# Mutations in a minibinder against a bacterial FAS1-like dehydratase domain

The target was a bacterial protein containing a FAS1-like dehydratase domain, and the binder was a helical miniprotein of 83 residues.

Target sequence: MITIDPAIIGQEMSTGDFLATEENIRAFAEATGDTDPLSLDPEAARRAGYPNALASPLFAMKIRGVLALPDAELAPGVVSLNAGLEFEFHDEIHAGRTYAVSVKITDVYEKTGRSGPLGVFVRELLIRDETGRLVVLMRERRMVRSPDKKI

Starting binder sequence: GLKVKGFFINKIKEAVRQFFEKYPDYKKVVKKIRKLFKKAKKKFPEVFTDDYLDFLFDVLDDLDDREELLEVIESSLEELIVL

The site included the target's strand from Val79 to Phe87, a second strand from Glu140 to Arg145, and nearby helices and loops. Initially the binder met it mainly through helices 3 and 4. All structures and outcomes were computed, and none was confirmed by experiment. Each design was compared with its parent, the best design up to that point.

## L63Y

L63Y left the ranking about where it was. In a binder loop, Leu63 had made a backbone hydrogen bond to the target's Arg114, whereas tyrosine packed against target residues Lys111, Leu118 and Met143. The binder's Val59 lost its packing, which may have offset the gain. The mutation was not kept.

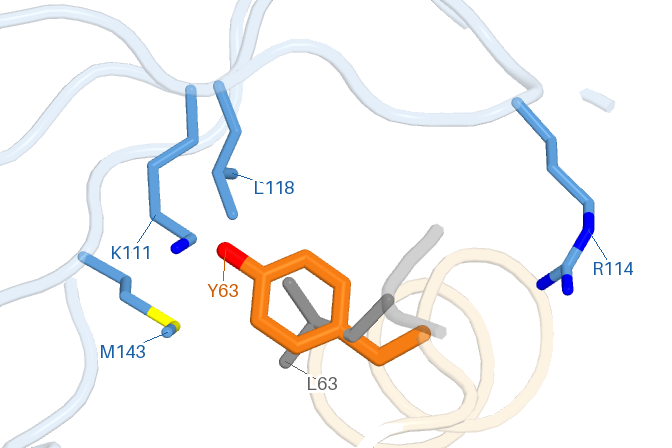
L63Y, with the old side chain in gray, the new one in orange, and target residues Lys111, Arg114, Leu118 and Met143 in blue. Dashes in these pictures mark polar contacts in a single prediction; some don't hold up in repeat predictions, and the text doesn't count them.

## F55Q

With F55Q, the design ranked level with the parent and was set aside. Phe55, in helix 3, had lain across the target's Val79, Ser80, Leu81, Val144 and Arg145. Glutamine still touched Val79 and Leu81 and hydrogen-bonded to the Val79 backbone, perhaps compensating for the missing ring.

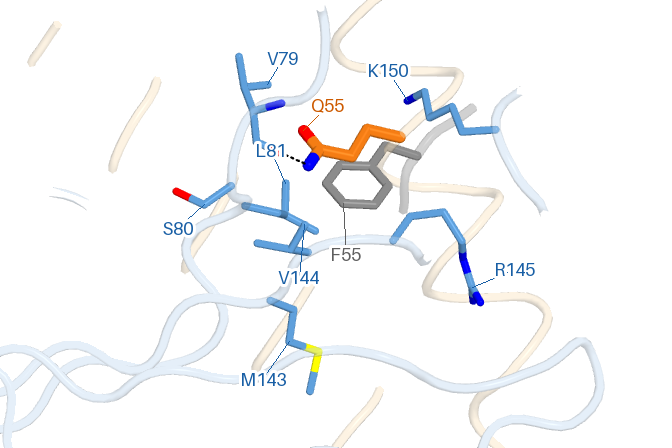
F55Q with target residues including Val79, Ser80, Leu81, Val144 and Arg145.

## L56I

L56I made no clear difference to the prediction and was dropped. Both isomers only grazed the target's Leu81 from helix 3, so their branching probably mattered little.

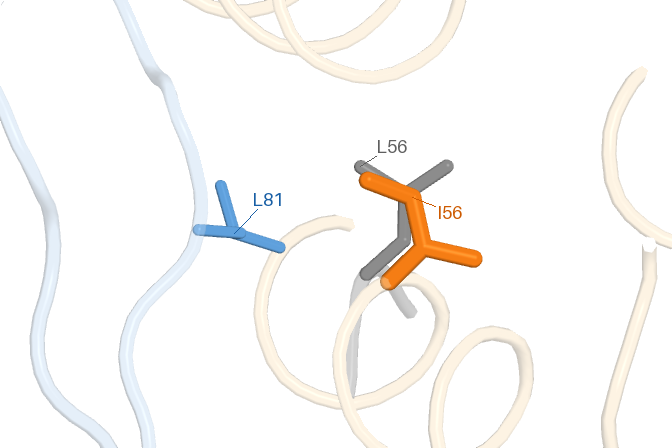
L56I beside the target's Leu81.

## K3F/L60I/D61E

Together, K3F/L60I/D61E ranked much like the parent, which was retained. In helix 1, Phe3 packed against the target's Glu30 and Gly33, which lysine had only brushed. In helix 3, Ile60 lost leucine's faint contact with the target's Arg114, and Glu61 lacked the backbone hydrogen bond that Asp61 had made to it. The individual effects could not be separated.

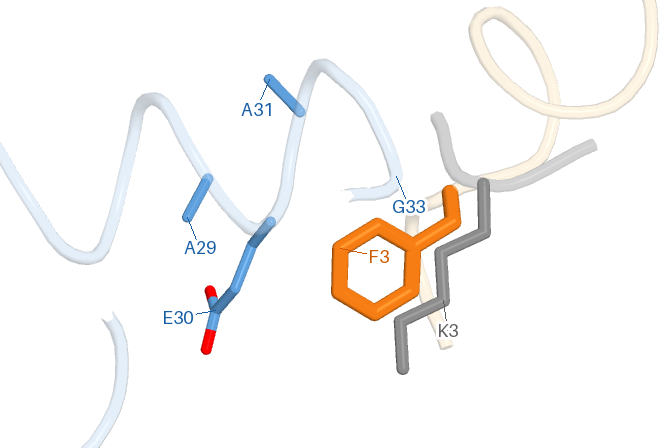
K3F near target residues Ala29, Glu30, Ala31 and Gly33.

## D62W

D62W neither helped nor hurt in the prediction and was not adopted. Asp62, in helix 3, had touched the target's Gly113 and hydrogen-bonded to Ser115. Tryptophan packed on both and on Leu118, bonding instead to the Gly116 backbone. This target loop apparently accommodated either side chain.

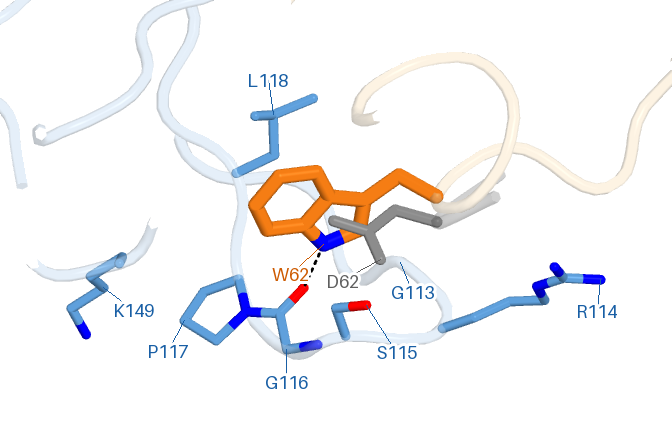
D62W with the target's Gly113 to Leu118 and Lys149.

## E78I

E78I came out ahead in the prediction and became the parent. From helix 4, glutamate had scarcely reached the target's Leu58 and Leu85, while isoleucine packed against both and against Met61. A hydrophobic side chain plausibly suited this nonpolar patch better than a carboxylate, which is costly to strip of water. The binder's Leu2 also moved from the target's Ala31 to Phe89, His90 and Asp91, which may have contributed.

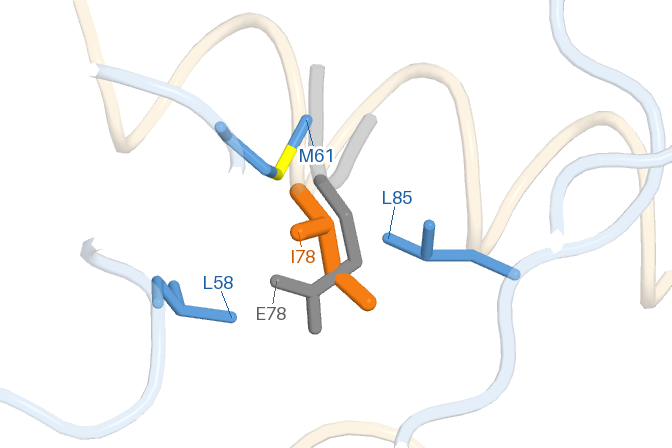
E78I with target residues Leu58, Met61 and Leu85.

## E71Y

The E71Y design ranked lower and was discarded. Glu71, in helix 4, had formed a salt bridge with the target's Arg141, whereas tyrosine only skimmed Ala83 and Gly84. The likely cost was giving up a charge pair for almost no packing.

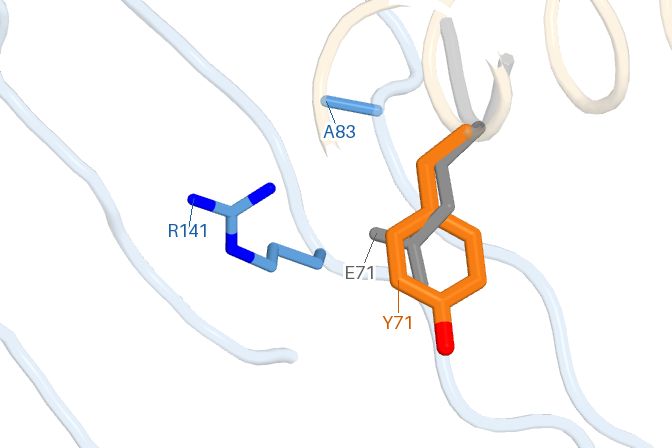
E71Y with the target's Ala83 and Arg141.

## F44Y

F44Y ranked higher and was carried forward. Neither residue at this binder loop position made steady contact with the target, so the contacts did not explain the gain.

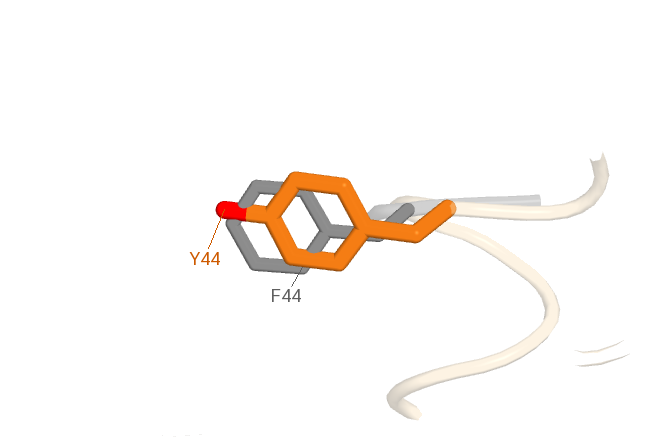
F44Y, with no target residue close enough to be drawn.

## I81P

I81P came out behind in the prediction and was not kept. Ile81, late in helix 4, had lightly touched the target's Ala31 and Thr32. Proline packed on Thr32, but the binder's Leu2 left the target's Phe89, His90 and Asp91. Because proline lacks a backbone amide hydrogen, it may have disturbed the end of the helix.

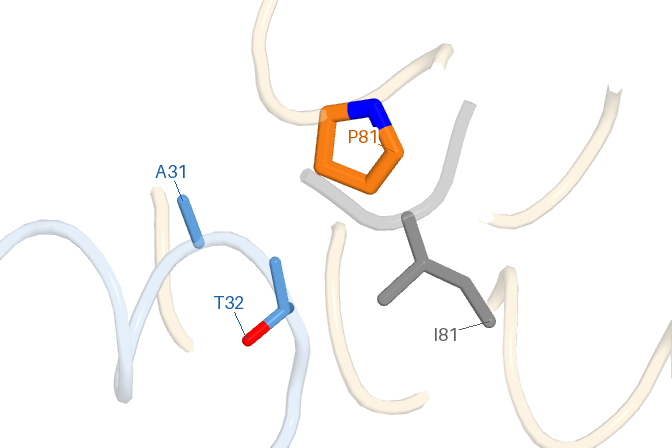
I81P beside the target's Ala31 and Thr32.

## I78Y

Introducing I78Y made the design rank worse, so isoleucine stayed. Tyrosine preserved the packing on the target's Leu58 and Leu85 but lost Met61, and the binder's Leu2 returned to the target's Ala31. Taken with glutamate, this suggested that the patch preferred a compact aliphatic group to a charge or a large ring.

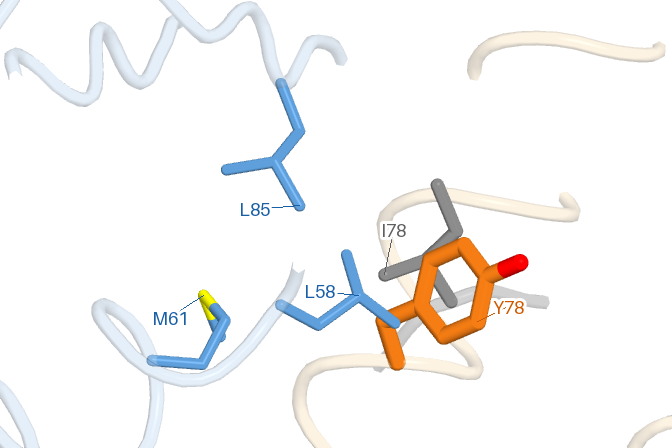
I78Y with target residues Leu58, Met61 and Leu85.

## L63H

L63H was expected to hurt binding and was rejected. In this parent, Leu63 only brushed the target's Lys111, and histidine added just a faint contact with Met143. The binder shifted, and its Leu2 lost the contacts around the target's Phe89. Since tyrosine had been tolerated earlier, ring size alone was an unlikely cause.

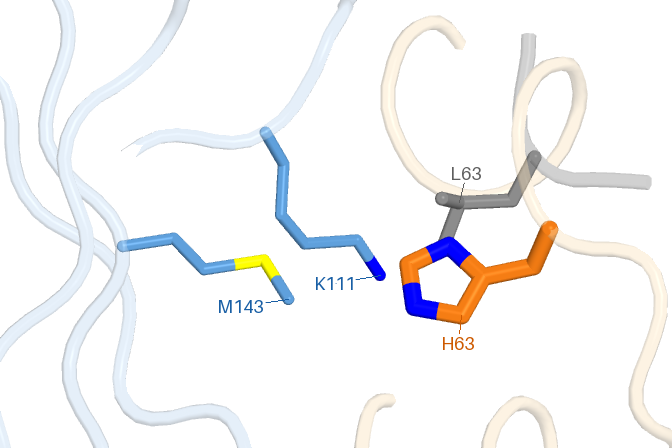
L63H near the target's Lys111 and Met143.

## G6Q/K22E/I81M

The combination G6Q/K22E/I81M ranked better and became the parent. In helix 1, Gln6 grazed the target's Phe87 as well as the Phe89 that glycine had approached, while position 22 remained without steady contact. Met81 added a light touch on the target's Leu58 to those on Ala31 and Thr32. Elsewhere, the binder's Asp62 gained a salt bridge with the target's Arg114. Replacing glycine may have steadied the helix, but no single mutation could be credited.

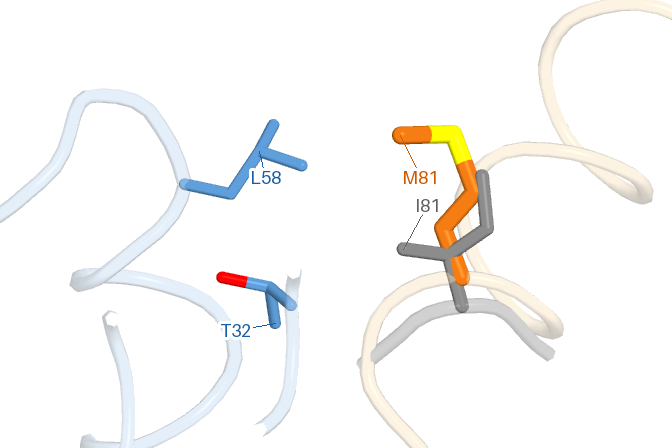
I81M with the target's Thr32 and Leu58.

## K5I

K5I ranked far lower and was discarded. In the parent, Lys5 of helix 1 hydrogen-bonded to the backbone of the target's Ala55, packed on Pro57 and Phe89, and formed a salt bridge with Glu92. Isoleucine held no steady contact, and the binder's Leu2 also lost its packing around the target's Phe89. Lysine's long nonpolar stem and charged tip probably anchored this helix in a way that a short, branched side chain could not.

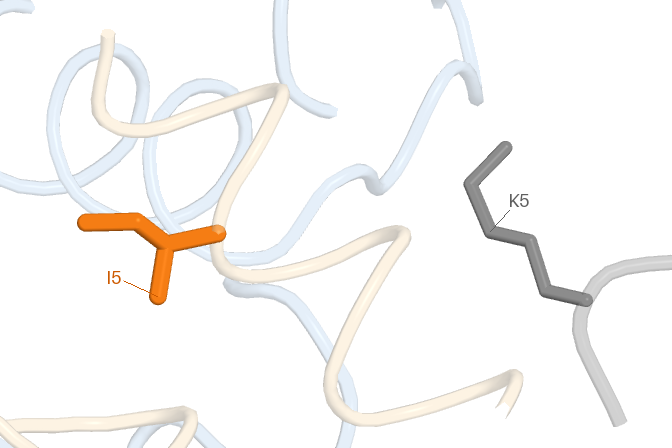
K5I, with the old binder laid onto the new pose and no target residue close enough to be drawn.

## F55M

The ranking barely moved with F55M, and the parent stood. Methionine kept phenylalanine's packing on the target's Val79, Leu81, Met143, Val144 and Arg145, losing only Leu118. As with glutamine, an aromatic ring seemed dispensable here.

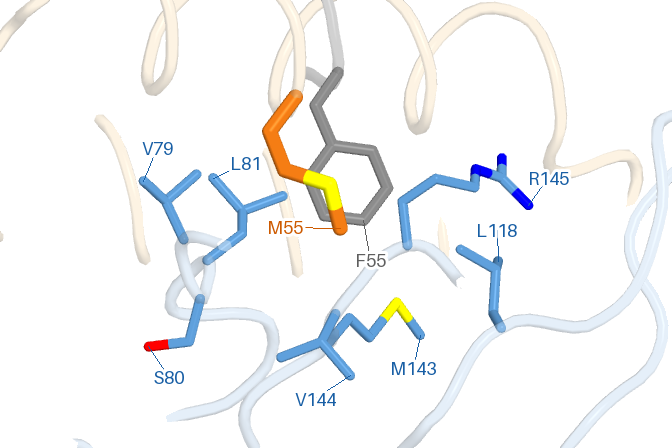
F55M with target residues including Val79, Leu81, Leu118, Met143, Val144 and Arg145.

## Y52R

Y52R came out far behind in the prediction and was dropped. Tyr52, in helix 3, had rested on the target's Val79 and Leu81, whereas arginine found no lasting contact. The binder changed position, and its Leu2 came away from the target's Phe89, His90 and Asp91. A flexible, charged side chain was presumably a poor cover for these nonpolar strand residues.

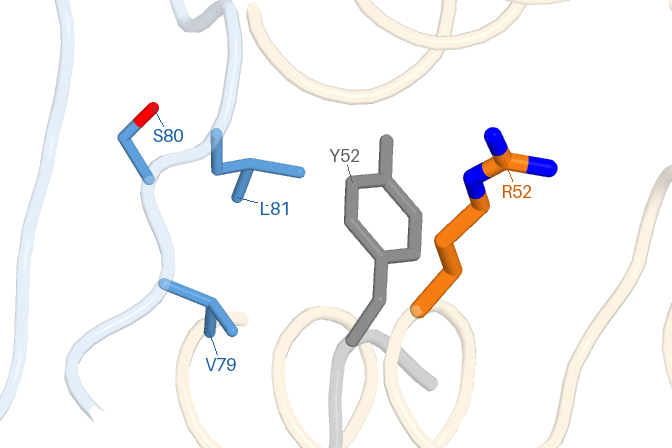
Y52R with the target's Val79, Ser80 and Leu81.

## D51T

D51T ranked on a par with the parent and was not adopted. Threonine, in helix 3, packed on the target's Val79, which aspartate had hardly reached. The salt bridge between binder Asp62 and target Arg114 disappeared, possibly cancelling a small gain.

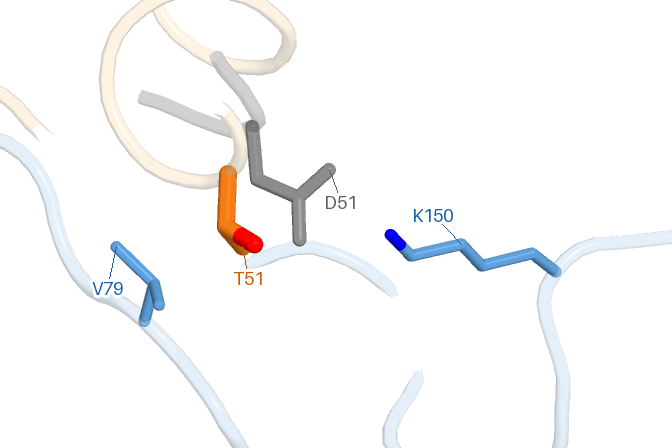
D51T with the target's Val79 and Lys150.

## L63M

For L63M, the prediction was essentially unchanged, and leucine was retained. Methionine exchanged leucine's slight contact with the target's Lys111 for packing on Met143, while binder Asp62 lost its salt bridge to target Arg114. As with tyrosine, extra packing from this loop brought no net gain.

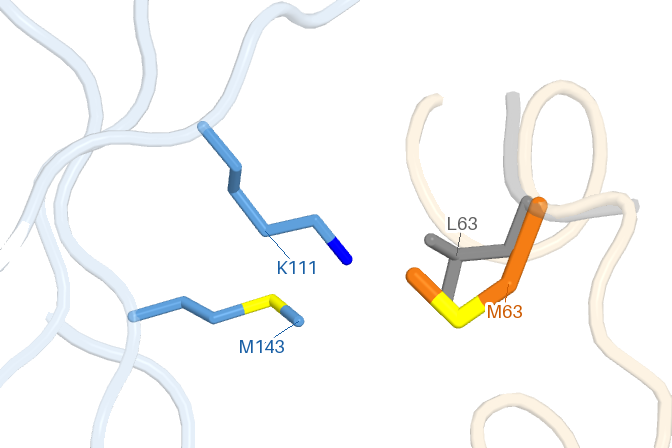
L63M near the target's Lys111 and Met143.

## The final design

The best design carried G6Q/K22E/F44Y/E78I/I81M. It ranked far higher than the starting binder, and its interface was predicted with confidence.

Final binder sequence: GLKVKQFFINKIKEAVRQFFEEYPDYKKVVKKIRKLFKKAKKKYPEVFTDDYLDFLFDVLDDLDDREELLEVIESSLIELMVL

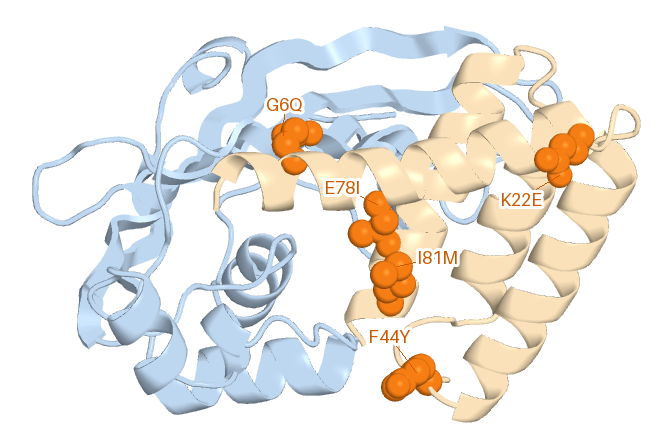
The final complex, with the target in pale blue, the binder in pale orange, and side chains that differ from the start as orange spheres.

## What the predictions favored

The predictions favored nonpolar packing at two patches. One called for a compact aliphatic residue at binder position 78, against the target's Leu58, Met61 and Leu85, with the binder's Val82 packed nearby. The other, at the target's Val79 and Leu81, suited the ring of binder Tyr52, while position 55 accepted phenylalanine, methionine or glutamine.

They also favored complementary charges, with binder Lys5 reaching target Glu92 and binder Glu71 paired with target Arg141. The binder's Glu79 paired with the target's Arg64 and Arg142, and its Ser75 hydrogen-bonded to the target backbone at Gly84 and Leu85, although neither position was varied. Packing of binder Leu2 around target Phe89 was lost in most designs that ranked lower, suggesting that the seating of helix 1 mattered.

The changes to avoid, according to the predictions, were above all isoleucine at binder position 5 and arginine at 52, followed by tyrosine at 71 or 78, proline at 81 and histidine at 63.